The target is an HTH luxR-type domain-containing protein from Bacillota.

Target sequence: MDGGFDRKKKLLEELSARELDVLKLIARGFSNDQIARTLFISPHTVKNHVSNIYRKMGMDDRTQVAITALRLGLVPLEKINGDG

Starting antibody Fv, with heavy (HC) and light (LC) chains each numbered sequentially: VH: EVQLQESGPSLVKPSQTLSLTCSVTGDSVTSDPWSWIRKFPGNKLEYMGYIGLLGKAAYHPSLKSRISITRDTSKNQYYLQLNSVTTEDTATYYCASASQPVWGAGTTVTVSS VL: DIVLTQSPATLSVTPGDSVSLSCRASQSVGEDLHWYQQKSHESPRLLIKYISQSLSGIPSRFSGSGSGTDFTLSINSVETEDFGMYFCQQSLEEIFTFGGGTKLEIK

Here is the predicted structure of the unmutated complex.
Amino acid sequence: MDGGFDRKKKLLEELSARELDVLKLIARGFSNDQIARTLFISPHTVKNHVSNIYRKMGMDDRTQVAITALRLGLVPLEKINGDG
Amino acid sequence: EVQLQESGPSLVKPSQTLSLTCSVTGDSVTSDPWSWIRKFPGNKLEYMGYIGLLGKAAYHPSLKSRISITRDTSKNQYYLQLNSVTTEDTATYYCASASQPVWGAGTTVTVSS
Amino acid sequence: DIVLTQSPATLSVTPGDSVSLSCRASQSVGEDLHWYQQKSHESPRLLIKYISQSLSGIPSRFSGSGSGTDFTLSINSVETEDFGMYFCQQSLEEIFTFGGGTKLEIK
């Protein structure tokens, strides 16, 4: 049907190394504050990177972005409880 | 506790490639962005670049043409390669994590004929 | 990239003096401005993060202030252990940069 998986993999190539790190941490369920501490940048700067990721990936939903990153293999699949 | 240790040659000749290793213990080399930073004899610090969580590196613009930062997850190490060195590359080289942050003790490299 | 300009380059003081170290950024860095101390034969040590947040174990005589492009590290009543190099660092851009440093020395 649609080659959307391959298109989304190519979109990852347009992300900077920092944006790719932010995307990975979103996929692991980190909050912006947790991402900020991990990368040693402010939460405001994390929000700017998140906005750039949304724009570059053509998405506007954190859950959609996280699921997409998991499907693309950025993070090993873990059991994800919808409650959590 | 995370510990970082730099290793490599203390003397490199001009035009050669400087190669350094950072050995990481207490954490995975894939769990944090890992940086190379150097201090010149005049006490100036330069952030050379880092390797991110997924292995993509980013570099200082002035070094882009001759720097490479890579990693080996099986050895839990990451590496600096700096090509075509000159005496201006004489410095103390540090590896460092982003979180906490944690710095190695540093290794002094002299570039001299 | 973002240039951080520190002044003065050298600051000679007597223990007990209070001092201020300046860091000016070539463009706004928001809150992404940090201060490091480096003593002889040691690795840099983070003193203050995000302009004004002290790390655990840092003496209360160290404080940071400022906003946008203009930042200050203050040391109230300098002690002999405080002599060494001080660097500001920005983390707004993907590639961090350091200021040129201020040497704090006894005189």

Every structure here is a computed model, and every outcome is a prediction drawn from those models rather than a measurement.

HC Tyr50 contacts target Ala17 and hydrogen-bonds to the Arg18 backbone, while HC Leu54 lies against target Leu20, Lys24 and Leu74. What happens with HC Y50G and L54E?

Prediction: The modelled interface deteriorates, and the starting design remains the parent. Glu54 keeps leucine's partners and adds a salt bridge to target Lys24, but Gly50 makes no lasting contact. Losing the tyrosine may outweigh the new charge pair.

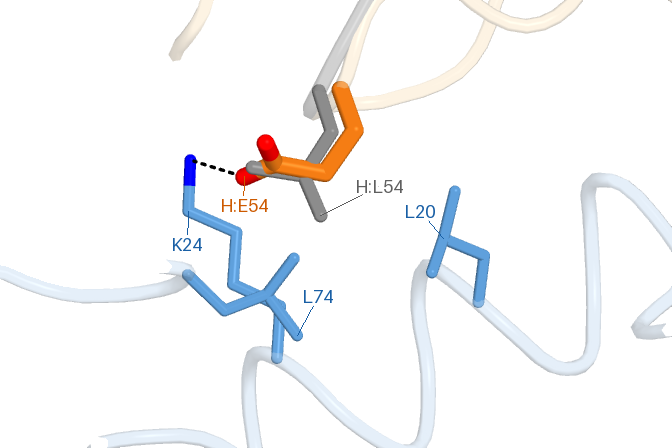
HC L54E beside target Leu20, Lys24 and Leu74, with the old side chain gray, the new one orange and target residues blue. Only one of the repeated predictions is pictured each time, with dashes for its possible hydrogen bonds; the text follows the consensus of the predictions, so the two can differ.

HC Ser99 grazes target Arg37 and Thr38, and LC Ser91 hydrogen-bonds to the backbone of target Phe40. How does a mutant with HC S99A and LC S91L compare?

Prediction: Predicted affinity is about the same, and the parent stays. Both new side chains only brush the target. The bond from LC position 91 disappears, so it may be dispensable, or offset by new contacts elsewhere, such as HC Lys56 bonding to the target Glu13 backbone.

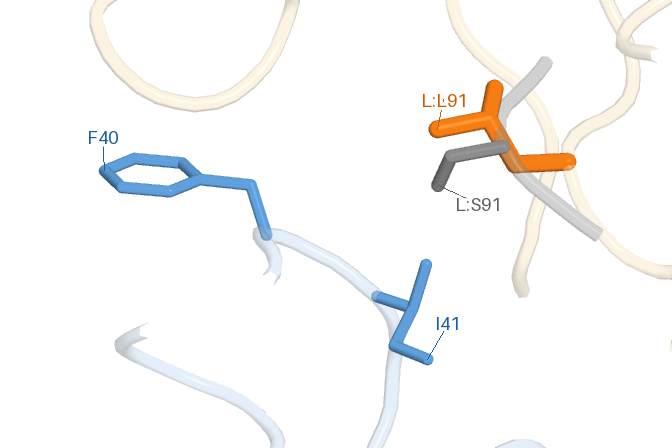
LC S91L with target Phe40 and Ile41.

LC Tyr50 rests against target Ile41 and Ser42 and hydrogen-bonds to the Ile41 backbone. What follows from LC Y50V together with HC S99L, which replaces the serine near target Arg37 and Thr38?

Prediction: This mutant is a poorer predicted binder and is dropped. HC Leu99 gains contact with target Thr38, but LC Val50 has no steady partner. Valine probably lacks the reach to replace tyrosine on this loop.

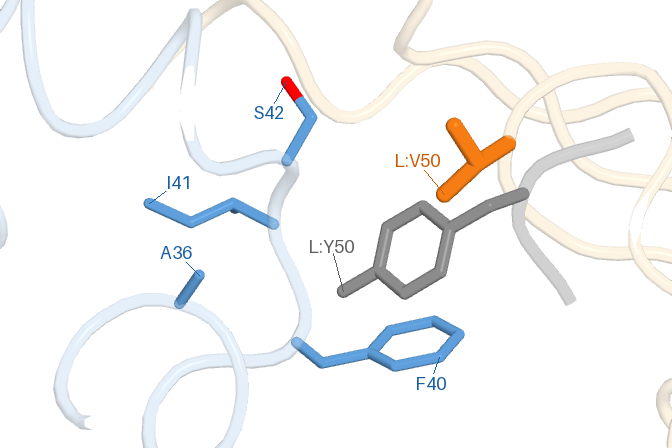
LC Y50V with target Ala36, Phe40, Ile41 and Ser42.

LC Tyr50 and Ser91 bond to the backbone of target Ile41 and Phe40, respectively. What is the effect of LC Y50N with S91D?

Prediction: Predicted affinity falls sharply, so neither is kept. Both bonds vanish and the new residues merely skim the target. LC Asp32 also loses part of its hold on target Ser42, and LC His34 leaves Phe40. A charge beside nonpolar Phe40 and Ile41 may compound the loss of the aromatic ring.

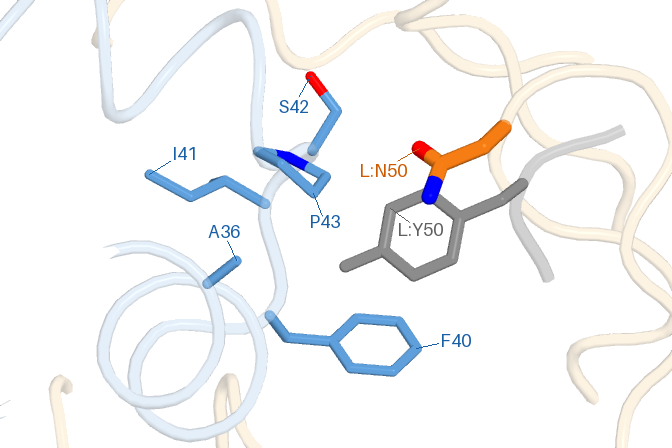
LC Y50N with target Phe40, Ile41, Ser42 and Pro43.

HC Leu53 touches target Asp21, Lys24 and Leu25, bonding to Asp21 through its own backbone, while LC His34 meets target Phe40. How do HC L53R and LC H34N fare?

Prediction: The predicted effect is strongly negative, and the parent stands. The model cannot place this mutant reliably, so its contacts are unknown. Arginine may fit badly near target Lys24 and Leu25, or asparagine may cover Phe40 poorly.

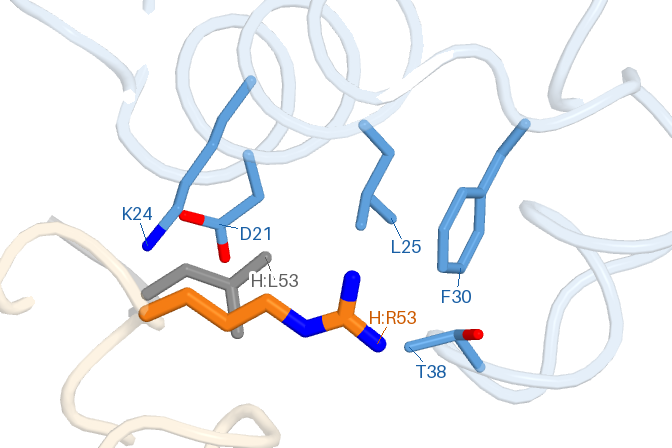
HC L53R overlaid on the parent's pose, with target Asp21, Lys24, Leu25 and Thr38.

HC Gly52 sits at the edge of target Asp21, and HC Leu54 contacts target Leu20, Lys24 and Leu74. What do HC G52W and L54F do?

Prediction: The mutant is a much poorer predicted binder, with no dependable binding position, and is discarded. Two large rings may crowd this HC loop against the target helix, particularly where glycine had no side chain.

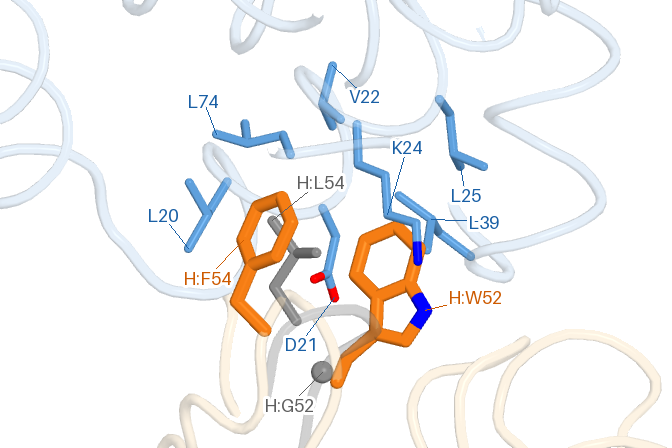
HC G52W and L54F overlaid on the parent's pose, with target Leu20, Asp21, Lys24 and Leu74.

HC Lys56 lies along target Ala17 and Leu20 and bonds to the Leu15 backbone. What results from HC K56Y with L54S, which replaces the leucine against target Leu20, Lys24 and Leu74?

Prediction: The modelled interface improves, and this mutant becomes the parent. Ser54 still touches target Leu20 and bonds to Asp21 through both side chain and backbone. Tyr56 gives up the Leu15 bond but covers target Leu12, Ala17 and Leu20. HC Leu53 also gains a backbone bond to target Lys24 and contact with Thr38. A hydroxyl for the acid and a ring for the nonpolar patch plausibly suit this helical surface, though their shares are not separated.

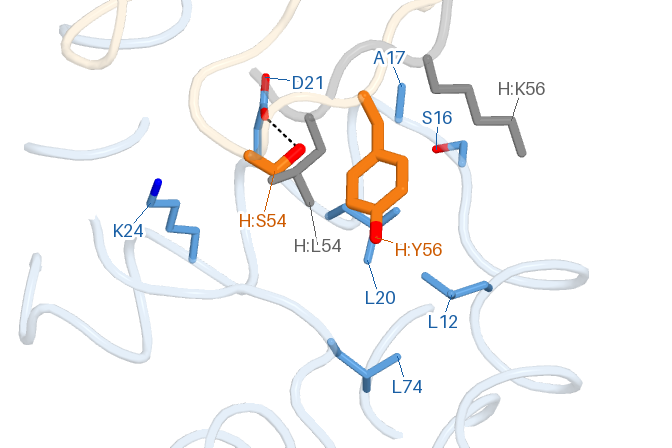
HC L54S and K56Y with target Leu12, Ala17, Leu20, Asp21 and Lys24.

LC Asp32 hydrogen-bonds to target Ser42 and Thr45, while LC Glu94 touches target Arg18 and bonds to the backbone of Ala17 and Arg18. What comes of LC D32Y and E94Y?

Prediction: Predicted affinity drops steeply, and the parent is retained. No trustworthy arrangement of the complex emerges. Bulky tyrosines probably cannot reproduce the hydrogen bonds that the two carboxylates accept.

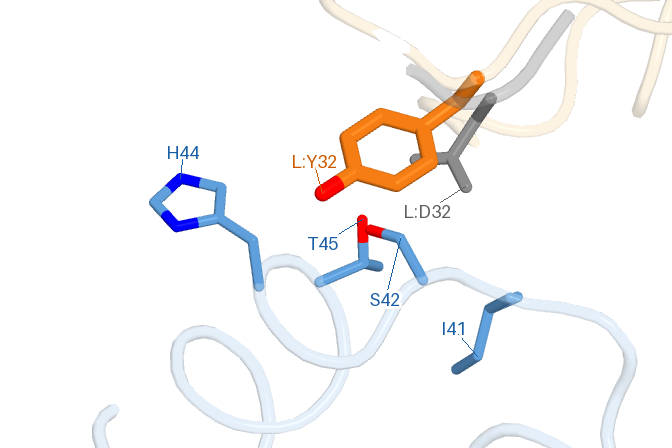
LC D32Y overlaid on the parent's pose, with target Ile41, Ser42, His44 and Thr45.

HC Tyr56 covers target Leu12, Ala17 and Leu20, and HC Ala98 touches target Phe40. Where do HC Y56K and A98L leave the design?

Prediction: The predicted effect is roughly neutral, so the parent is unchanged. Lys56 regains the target Leu15 backbone bond but loses Leu12, and HC Ser54 loses its side-chain bond to Asp21. Leu98 touches target Phe40, now joined by HC Ser99. Gains and losses may cancel.

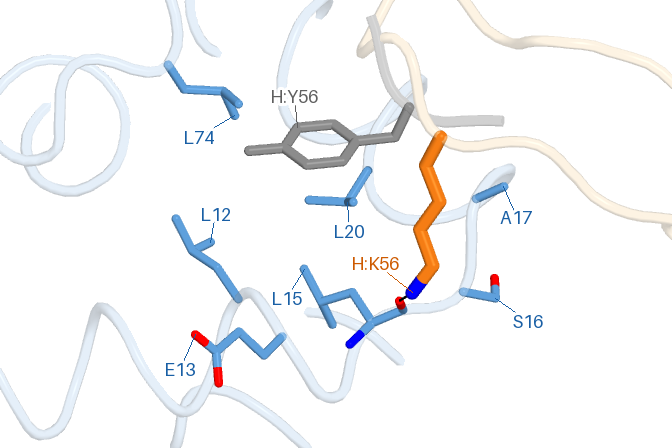
HC Y56K with target Leu12, Leu15, Ala17 and Leu20.

HC Ala58 lightly brushes target Ala17, and LC Asp32 bonds to target Thr45 and to both the side chain and backbone of Ser42. How does the complex respond to HC A58L and LC D32N?

Prediction: The modelled interface deteriorates badly, and both substitutions are dropped. Asn32 keeps two of those bonds but loses the Ser42 side chain. Leu58 presses on target Ala17, while HC Tyr56 loses Leu12 and Ala17 and HC Tyr50 loses its Arg18 bond. The leucine may displace its neighbours, and the neutral amide may be a weaker acceptor than aspartate.

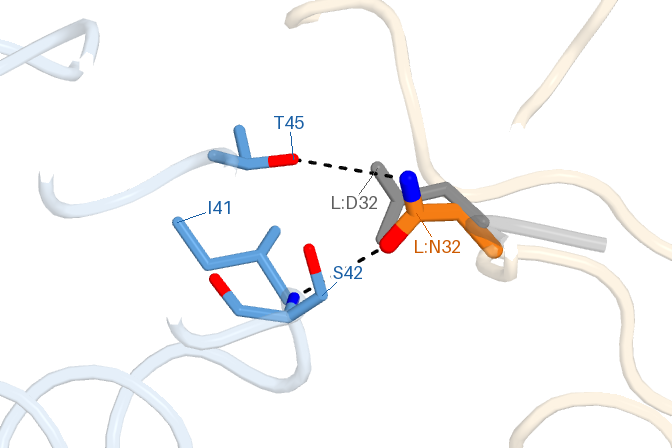
LC D32N with target Ile41, Ser42 and Thr45.

In the current parent, HC Ser99 touches target Thr38 and bonds to its backbone, while HC Tyr56 spans target Leu12, Ala17 and Leu20. What about HC Y56S with S99H?

Prediction: This is a far poorer predicted binder, and the parent stays. Ser56 reaches only target Ala17, His99 loses the Thr38 bond, and HC Ala98 and LC Leu46 part from target Phe40. Serine seems too short for its patch, and histidine may be awkward beside Thr38.

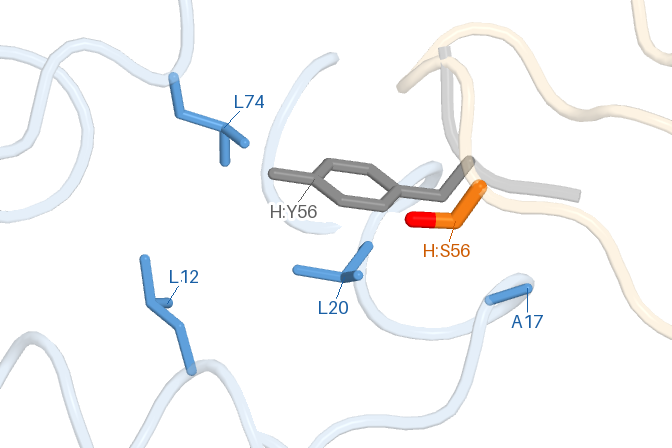
HC Y56S with target Leu12, Ala17 and Leu20.

LC His34 contacts target Phe40, and LC Tyr50 now lies across target Phe40, Ile41 and Ser42, still bonded to the Ile41 backbone. What is expected of LC H34F and Y50S?

Prediction: The predicted effect is heavily negative, so neither carries forward. Phe34 maintains contact with target Phe40, but Ser50 loses its grip, and HC Ala98 and Ser99 lose their contacts too. Every replacement of LC Tyr50 has shed contacts, suggesting that its ring matters, although none was tested alone.

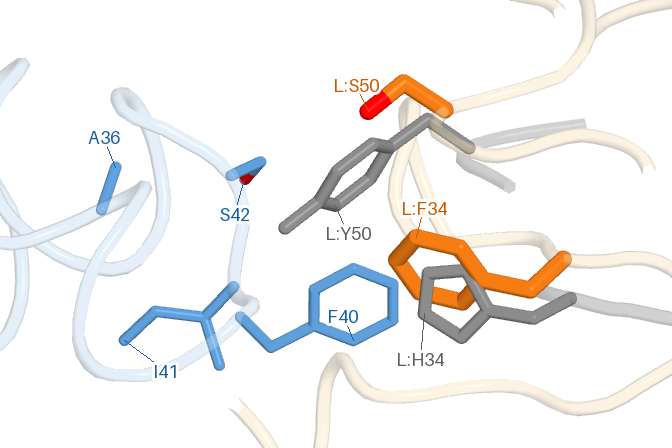
LC H34F and Y50S with target Ala36, Phe40, Ile41 and Ser42.

HC Ser54 touches target Leu20 and bonds twice to Asp21, beside HC Tyr56 on target Leu12, Ala17 and Leu20. What happens with HC S54G and Y56F?

Prediction: Predicted affinity falls a long way, leaving the parent in place. Phe56 keeps all of tyrosine's partners, whereas Gly54 loses the Asp21 bonds and only skirts the target. That points toward position 54, perhaps through added loop flexibility as well, but a role for the tyrosine hydroxyl cannot be excluded.

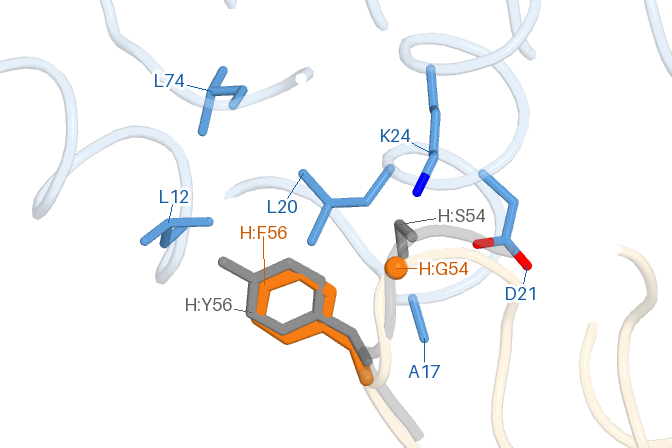
HC S54G and Y56F with target Leu12, Ala17, Leu20 and Asp21.

HC Leu53 bonds through its backbone to target Asp21 and Lys24 and touches Leu25 and Thr38, while LC Asp32 bonds to target Ser42 and Thr45. How do HC L53I and LC D32W compare?

Prediction: The mutant is a much poorer predicted binder and is set aside. Its placement is too uncertain for contacts to explain the result. Tryptophan cannot accept hydrogen bonds as aspartate does, and isoleucine's branching near the backbone could also disturb the HC loop.

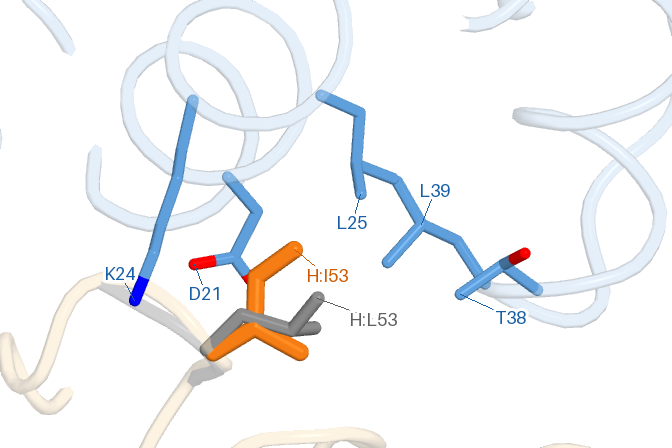
HC L53I overlaid on the parent's pose, with target Asp21, Lys24, Leu25 and Thr38.

HC Ala98 touches the target's Phe40, and LC Ser91 bonds to that residue's backbone. What is the effect of HC A98L with LC S91T?

Prediction: Predicted affinity rises, making this the new parent. Thr91 keeps the bond and adds contact with target Phe40, which Leu98 and HC Ser99 also touch. LC Phe96 now meets target Ile41. Extra nonpolar surface probably encloses the loop more snugly. A98L appeared earlier in a neutral pair with a different partner, so neither substitution can take sole credit.

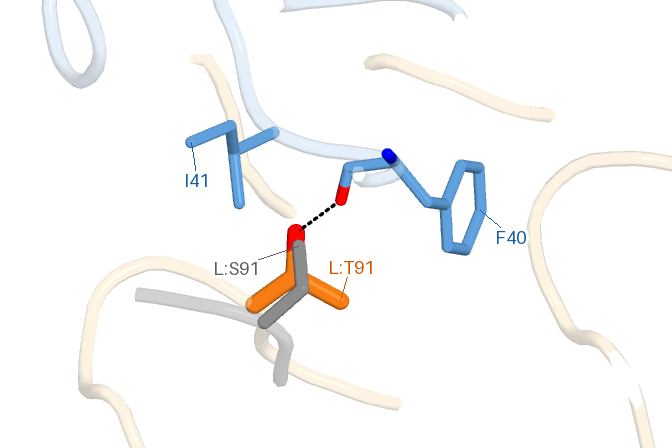
LC S91T with target Phe40 and Ile41.

HC Ser54 contacts target Leu20 and bonds to Asp21, while HC Tyr56 covers target Leu12, Ala17 and Leu20. What do HC S54F and Y56A bring?

Prediction: The modelled interface deteriorates, and the parent holds. Phe54 touches only target Lys24, and Ala56 only Ala17. The ring at position 54 apparently replaces neither the Asp21 bonds nor the lost cover over Leu12 and Leu20.

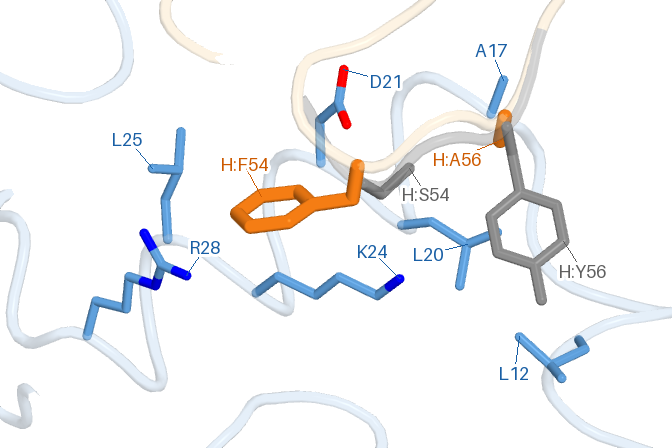
HC S54F and Y56A with target Leu12, Ala17, Leu20, Asp21 and Lys24.

The best design overall carries HC L54S, K56Y and A98L with LC S91T. It is a far better predicted binder than the start, with a confidently modelled interface.

Final sequence: VH: EVQLQESGPSLVKPSQTLSLTCSVTGDSVTSDPWSWIRKFPGNKLEYMGYIGLSGYAAYHPSLKSRISITRDTSKNQYYLQLNSVTTEDTATYYCASLSQPVWGAGTTVTVSS VL: DIVLTQSPATLSVTPGDSVSLSCRASQSVGEDLHWYQQKSHESPRLLIKYISQSLSGIPSRFSGSGSGTDFTLSINSVETEDFGMYFCQQTLEEIFTFGGGTKLEIK

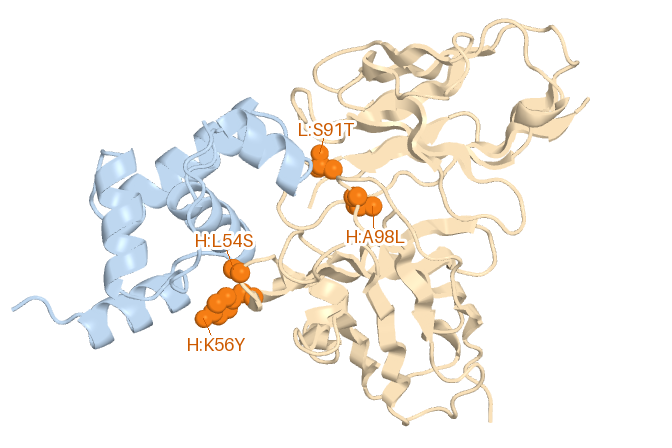
The whole final complex, with the target pale blue, the binder pale orange and side chains that differ from the start as orange spheres.

The predictions favor a binder that holds two parts of this target, though the paired substitutions leave individual contributions uncertain. Along the helical surface from target Leu12 to Leu25, they favor a small hydrogen-bonding serine at HC 54 for Asp21, and a large side chain at HC 56, preferably tyrosine though lysine may serve, over Ala17 and Leu20. HC Leu53 is best retained against target Asp21, Lys24 and Leu25, as are HC Tyr50 and LC Glu94 at Ala17 and Arg18.

At the target's Phe40 to Ser42 loop, they favor enclosing Phe40 with HC Leu98 and LC Thr91, His34 and Tyr50. A small residue at HC 99 suits target Thr38, and the carboxylate of LC Asp32 suits Ser42 and Thr45.

The predictions argue against shrinking either Tyr50 or HC Tyr56 to a short side chain, replacing LC Asp32, placing an acid at LC 91, using glycine or a ring at HC 54, or adding bulk at HC 52, 58 or 99.